A methionine in one helix of this target, a Thoeris anti-defense 2-like domain-containing protein from unclassified Caudoviricetes, lies against the heavy chain (HC) of an antibody Fv, while the light chain (LC) meets a nearby loop. All structures and binding changes here come from computation, not experiment.

Target sequence: MTYNEVEKYLEMGEAVSRRSWKANEAVYLEPTTLLNPAHYPECLKAAGINSLLRVDRHLVRVTASNTVERFIPNFVERNENDWYVKSYTFEQNKALPEHNQAQEVA

Starting design: VH: EVQLVQSGAEVKKPGSSVKVSCKASGYTITDRSMHWVRQAPGQGLEWIGYIAAKYDYAKYAQKFQGRVTLTSDKSTSTAYMELSSLRSEDTAVYYCARDMEGFYPMDVWGQGTTVTVSS VL: DIQMTQSPSSLSASVGDRVTITCRASEHVRNYFSWYQQKPGKVPKLLIYNAFALQEGVPSRFSGSGSGTDFTLTISSLQPEDVATYYCQHDVFHPLTFGQGTRLEIK

The predicted pose of the binder on its target:
């Protein structure tokens, strides 16, 4: 599957990865959340920032080194065809419409 | 004003199927997921599953897997829940509910549809 | 599946009392947690999302706290119109699950 084909599974709360990546590597969509003003760092409180802050949803990559980072797919990653839904079994991936589609016209 | 209007009450025999409709107005049905929740008489809330009309994708609680089908019709702004092989313990009020955005909670609820399964 | 356990199952309190309802998740849900109110004969209504944020139109006497596994709904001064069953829910990890409910009555 291409990156564009797996995007909807990210939106649905699934984890995706590439077959070229190591077994611990994945991408998932972190949902939108609110920060609790009671727990702001002292620097924000000192700056007079007491408003309710929103952390917008964003992609997160679990790296081969067991770190997390913001994921923005580069040109190569967007155009590779080795993406799959990592949170599904092999059989579930094989049954996906995008896996079993007829040859697409570009 | 956002509204979810459900189809009327149904009385069914064991072993039959029911299909409940949920017509959305005041927003574009593809912008939010639609959840289905039921409540048996005197009992708590139970999540059935959801459908993302944008992707024609549905996910179900394990308990209902194989018996429930969630669909949508974008042209009529209507979501549907079909439950098959009905039993007496399926007697409940069935709600549709829109999520706030993505994986947020259900901020708009339909009026509920009573389904009674009796012989 | 994440199980949500509410306490107490029911309670009675007087108008003006401070009411506290708790909910425990079987697994860590961070702040992806909500509270609903269902008045007798009515549909459920969202009260609190993201553990602490009040939904628009909810009176300020309602508040939510907690994170991870232990969450609390507080009504600072109980009013007659607060008679309802209250449900907790974790709201992002599938399957979504509700607590069993807490029935609140006025003495």

Numbering runs sequentially along each chain, and residues without an HC or LC label are the target's. Each mutant is built on, and compared with, the incumbent, the best design so far.

## Mutant 1

Problem: HC Phe103 rests on Glu11, Met12 and Gly13. LC Tyr32 hydrogen-bonds to Glu30 and the Pro31 backbone. What follows from HC Phe103→Tyr + LC Tyr32→Asp?

Solution: Computed binding drops sharply, and no reliable pose emerges. Aspartate near Glu30 may be repelled, but either substitution could be responsible.

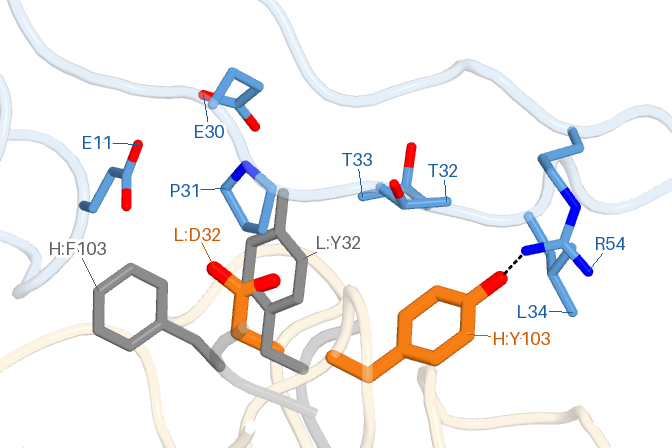
HC Phe103→Tyr + LC Tyr32→Asp near Glu11, Glu30 and Pro31, with old side chains gray, new ones orange and target residues blue. Throughout, dashed lines are the polar contacts of just the one model drawn; a bond that most other predictions lack is treated as absent in the text.

## Mutant 2

Problem: HC Tyr57 touches Met12 and hydrogen-bonds to Tyr88, LC Ala53 grazes Leu34, and LC Val92 contacts Pro31. How does HC Tyr57→Met + LC Ala53→Val + LC Val92→Arg fare?

Solution: A large predicted gain makes this the incumbent. HC Met57 lies across Lys8, Tyr9 and Met12, LC Val53 packs against Leu34, and LC Arg92 only brushes Glu30. Better nonpolar packing is plausible, though no substitution is isolated.

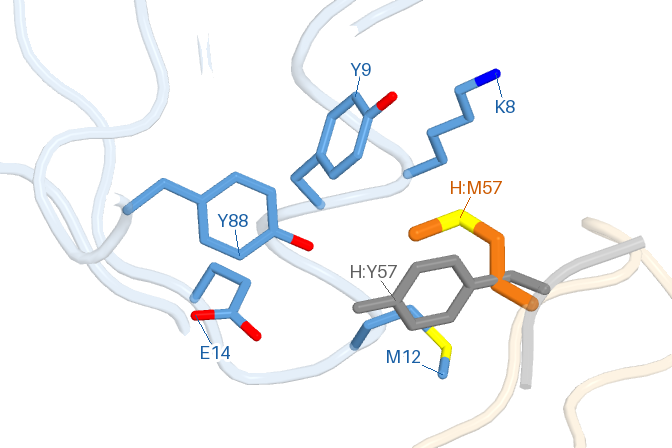
HC Tyr57→Met with Lys8, Tyr9, Met12 and Tyr88.

## Mutant 3

Problem: HC Gly102 has no lasting contact, while LC Asn31 hydrogen-bonds to Thr33 and the Leu34 backbone. What does HC Gly102→Asp + LC Asn31→Ser do?

Solution: Predicted affinity is higher, and both substitutions join the incumbent. HC Asp102 packs against Thr32 and Arg54, forming a salt bridge with the latter, while LC Ser31 merely grazes Thr33. Filling the space beside Thr32 may outweigh the lost hydrogen bonds.

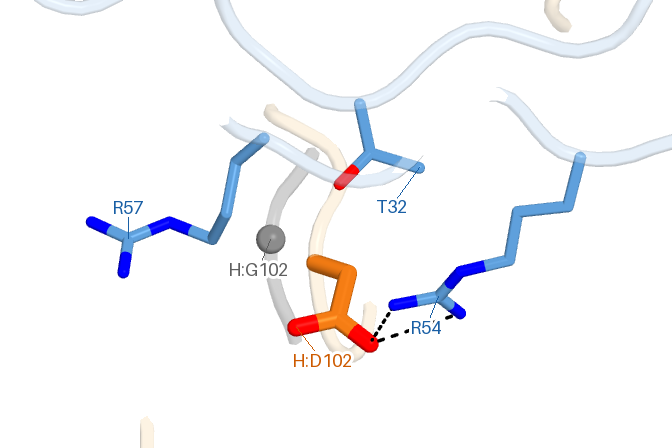
HC Gly102→Asp with Thr32, Arg54 and Arg57.

## Mutant 4

Problem: LC Tyr32 bonds to Glu30 and Pro31, and LC Phe52 covers Leu34, Leu35, Asn36, Pro37 and Leu52. What is the effect of LC Tyr32→Phe + LC Phe52→Asn?

Solution: The pair is predicted to be very harmful. LC Phe32 still touches Pro31 and Thr33 but lacks the hydrogen-bonding hydroxyl, and LC Asn52 loses steady contact. LC Asn50 also loses its bonds to Thr33 and Leu34, suggesting a loosened grip along the loop.

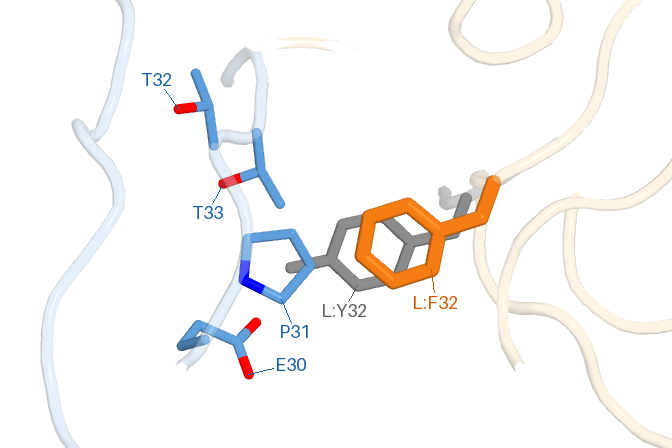
LC Tyr32→Phe with Glu30, Pro31 and Thr33.

## Mutant 5

Problem: HC Asp102 contacts Thr32 and pairs with Arg54, and LC Ser31 brushes Thr33. Where does HC Asp102→Tyr + LC Ser31→Ala lead?

Solution: The change is predicted to be harmless, but the incumbent stays. HC Tyr102 keeps the Thr32 packing, and LC Ala31 still brushes Thr33. The salt bridge therefore appears dispensable.

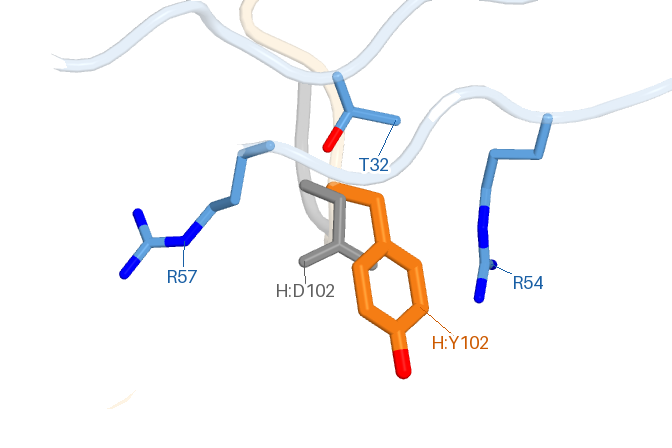
HC Asp102→Tyr with Thr32 and Arg54.

## Mutant 6

Problem: HC Asp102 sits against Thr32 and Arg54, with LC Tyr32 on Glu30, Pro31 and Thr33, and LC Phe52 on the nonpolar patch around Leu35. What about HC Asp102→Thr + LC Tyr32→Phe + LC Phe52→Met?

Solution: Computed binding goes down. HC Thr102 makes only glancing contacts, LC Phe32 retains just Pro31, and LC Met52 hardly reaches Leu52. LC Asn50 again loses its hydrogen bonds. A new bond from HC Glu101 to Thr32 apparently cannot compensate.

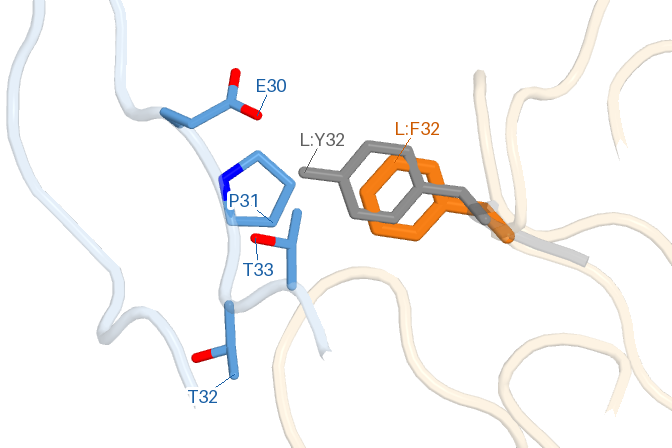
LC Tyr32→Phe with Glu30, Pro31, Thr32 and Thr33.

## Mutant 7

Problem: HC Met57 spans Lys8, Tyr9 and Met12, whereas LC Phe93 has no stable contact. What happens with HC Met57→Tyr + LC Phe93→Tyr?

Solution: The predicted loss is large. HC Tyr57 bonds to Glu14 and Tyr88 but packs only against Met12, and HC Lys59 loses its bond to the Met12 backbone. LC Tyr93 stays out of contact, pointing to HC position 57 as the likelier cause.

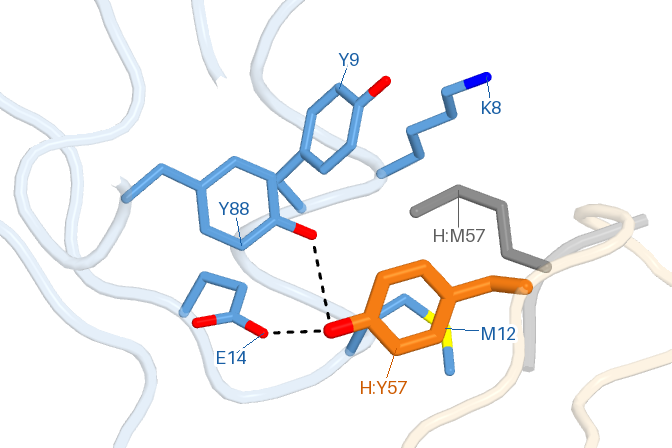
HC Met57→Tyr with Lys8, Tyr9, Met12, Glu14 and Tyr88.

## Mutant 8

Problem: HC Met57 lies along the Met12 helix, and HC Pro105 makes no persistent contact. How does HC Met57→Tyr + HC Pro105→Ala compare?

Solution: Predicted affinity is much lower. HC Ala105 makes no steady contact either. HC Tyr57 reaches Tyr9 and Met12 but misses Lys8, and the HC Lys59 backbone contact disappears again. The rigid ring may fit here less well than a flexible chain.

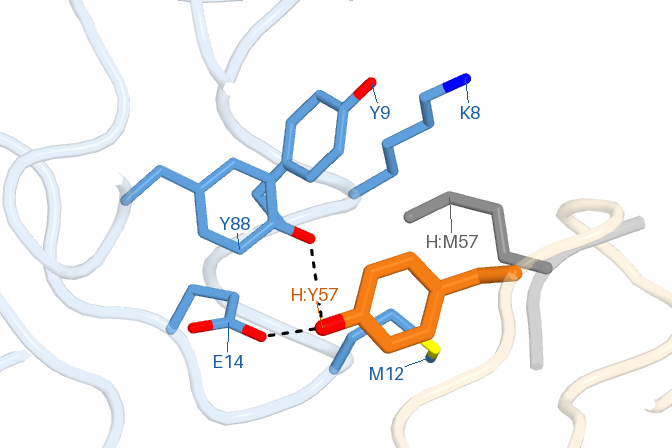
HC Met57→Tyr beside Lys8, Tyr9 and Met12.

## Mutant 9

Problem: HC Met57 touches Lys8, Tyr9 and Met12, and LC Arg92 skims Glu30. What comes of restoring both starting residues, HC Met57→Tyr + LC Arg92→Val?

Solution: Computed binding falls steeply. LC Val92 regains Pro31, while HC Tyr57 repeats its previous contacts and HC Lys59 again loses its Met12 bond. Similar losses with different partner substitutions suggest that HC Met57 drives much of the gain in mutant 2.

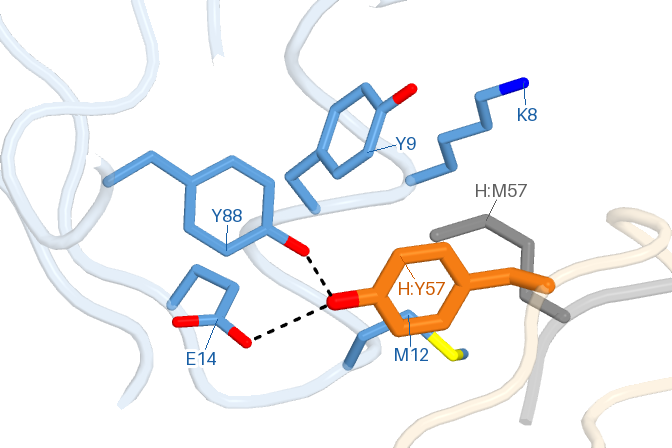
HC Met57→Tyr with Tyr9, Met12, Glu14 and Tyr88.

## Mutant 10

Problem: HC Tyr50 rests on Met12, LC Arg30 pairs with Glu30, and LC Phe52 covers the Leu35 patch. What does HC Tyr50→Glu + LC Arg30→Lys + LC Phe52→Leu bring?

Solution: It brings a large predicted loss and a shifted pose. LC Lys30 keeps the salt bridge, but HC Glu50 scarcely meets Met12 and LC Leu52 holds only Asn36. Losing the aromatic rings probably matters most.

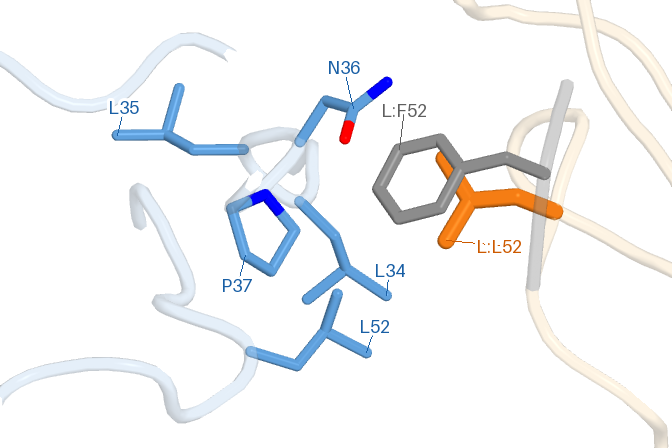
LC Phe52→Leu with Leu34, Leu35, Asn36, Pro37 and Leu52.

## Mutant 11

Problem: HC Lys59 binds Glu14 and the Met12 backbone, and LC Phe52 lies over Leu34 to Pro37. How does HC Lys59→Glu + LC Phe52→Thr do?

Solution: Predicted affinity is far lower, with no dependable pose. Glutamate could repel Glu14, and threonine is probably too small for the patch, but their effects cannot be separated.

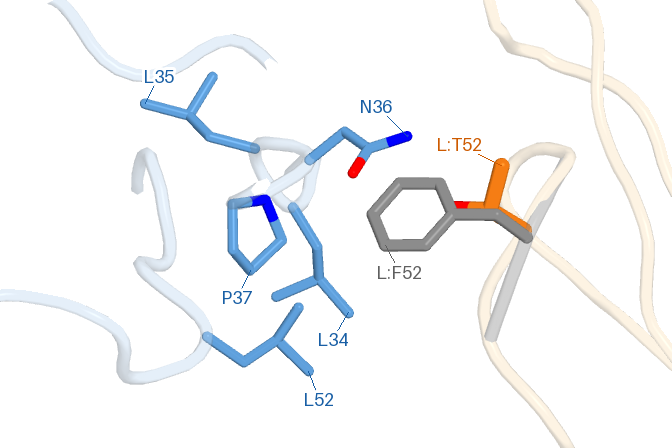
LC Phe52→Thr, laid onto the incumbent's pose, with Leu34, Leu35, Asn36, Pro37 and Leu52.

## Mutant 12

Problem: In the incumbent, HC Phe103 rests on Thr32 and Leu34, and LC Asn50 bonds to Thr33 and the Leu34 backbone. What results from HC Phe103→Thr + LC Asn50→Asp?

Solution: This is predicted to be harmful. LC Asp50 preserves both bonds, whereas HC Thr103 only grazes Pro31 and Thr32. The missing ring is the likelier explanation.

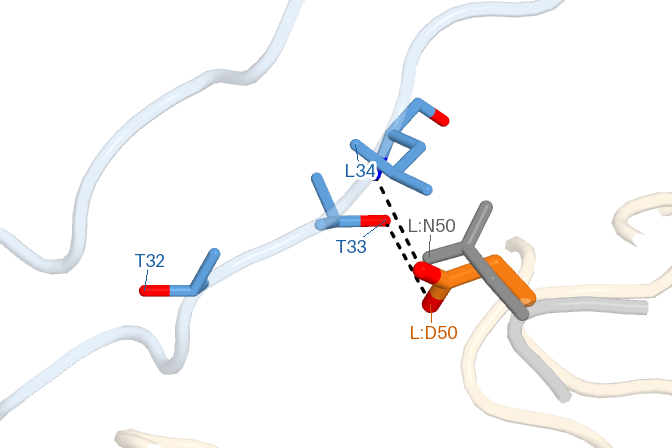
LC Asn50→Asp with Thr32, Thr33 and Leu34.

## Mutant 13

Problem: LC Arg30 forms a salt bridge with Glu30, and LC His94 lightly touches Met12. What is expected of LC Arg30→Gly + LC His94→Tyr?

Solution: Computed binding goes down, and the pose moves. LC Gly30 has no lasting contact, while LC Tyr94 remains marginal at Met12. The lost charge pair may be responsible.

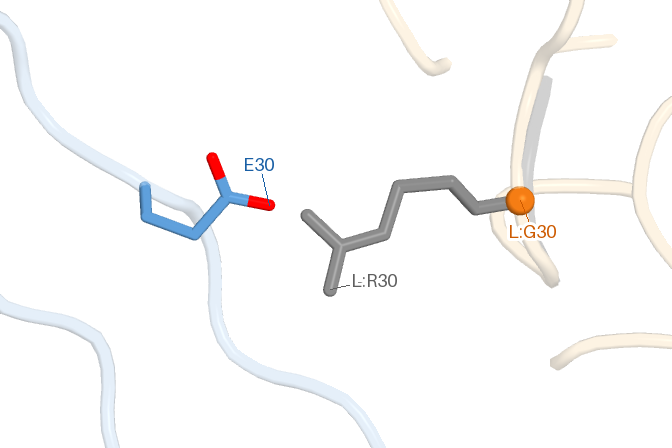
LC Arg30→Gly with Glu30.

## Mutant 14

Problem: HC Tyr50 contacts Met12, HC Tyr104 brushes Glu11 and Pro31, and LC His94 skims Met12. What does HC Tyr50→Phe + HC Tyr104→Pro + LC His94→Ser change?

Solution: Predicted affinity is about level, so the incumbent remains. HC Phe50 keeps Met12, suggesting that the ring matters more than its hydroxyl. HC Pro104 and LC Ser94 lose contact, but the pose shifts and LC Arg92 pairs with Glu30, possibly masking small costs.

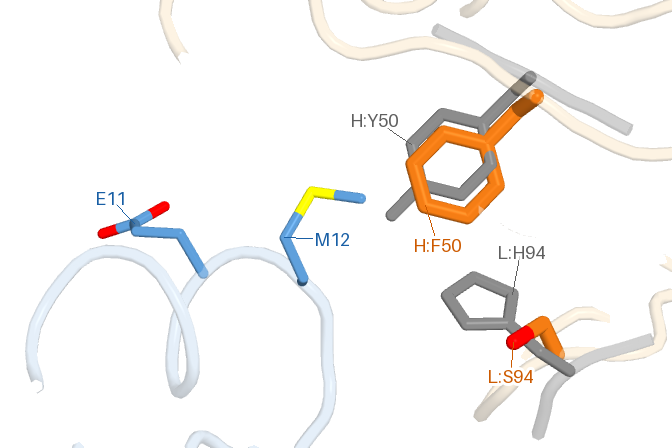
HC Tyr50→Phe + LC His94→Ser with Glu11 and Met12.

## Mutant 15

Problem: LC Tyr32 bonds to Glu30 and Pro31, and LC Phe52 shields the Leu35 patch. How does LC Tyr32→Leu + LC Phe52→Glu turn out?

Solution: A large loss is predicted. LC Leu32 packs against Pro31 and Thr33 without hydrogen bonds, and LC Glu52 trades broad packing for one bond to Asn36. That seems a poor exchange on a mostly nonpolar surface.

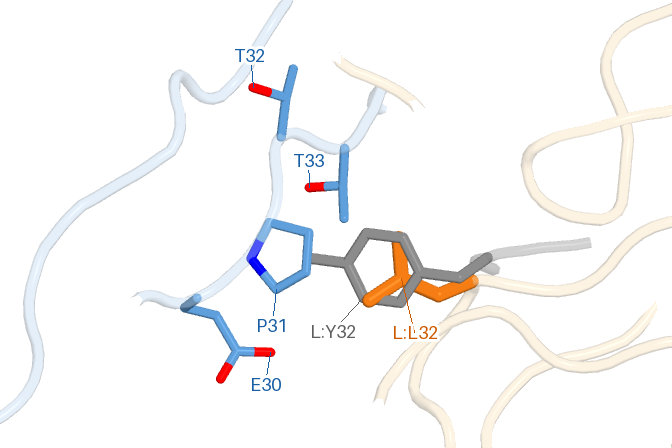
LC Tyr32→Leu with Glu30, Pro31 and Thr33.

## What the target wants

The best design is mutant 3, carrying HC Tyr57→Met + HC Gly102→Asp + LC Asn31→Ser + LC Ala53→Val + LC Val92→Arg. Its predicted binding is far stronger than the starting design's, with moderate confidence in the modelled interface.

Final design: VH: EVQLVQSGAEVKKPGSSVKVSCKASGYTITDRSMHWVRQAPGQGLEWIGYIAAKYDMAKYAQKFQGRVTLTSDKSTSTAYMELSSLRSEDTAVYYCARDMEDFYPMDVWGQGTTVTVSS VL: DIQMTQSPSSLSASVGDRVTITCRASEHVRSYFSWYQQKPGKVPKLLIYNAFVLQEGVPSRFSGSGSGTDFTLTISSLQPEDVATYYCQHDRFHPLTFGQGTRLEIK

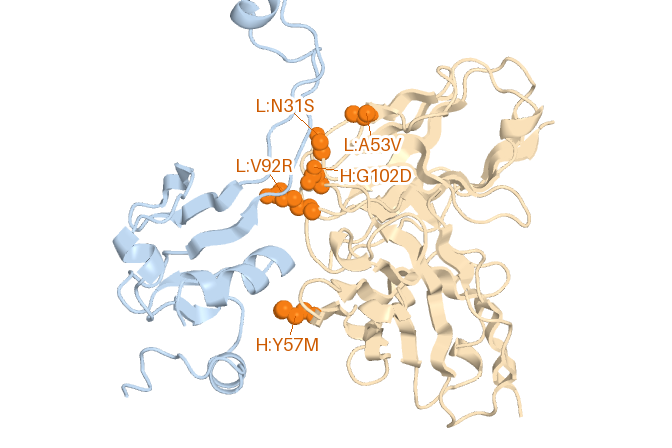
The whole final complex, with the target pale blue, the binder pale orange and side chains that differ from the start as orange spheres.

At the helix, the predictions favor flexible, nonpolar HC Met57 across Lys8, Tyr9 and Met12, and an aromatic ring at HC 50. Along the loop, they favor LC Tyr32 for hydrogen bonding, LC Phe52 and HC Phe103 for broad packing, and an HC 102 side chain that packs against Thr32, charged or not. LC Asn50 and LC Val53 complete the contact around Thr33 and Leu34. Positive charges at HC 59 and LC 30 complement Glu14 and Glu30.

Since substitutions come in groups, these preferences are inferences. The predictions argue against tyrosine at HC 57, nonaromatic residues at LC 52 or HC 103, losing the LC Tyr32 hydroxyl, and acidic side chains facing the target's glutamates.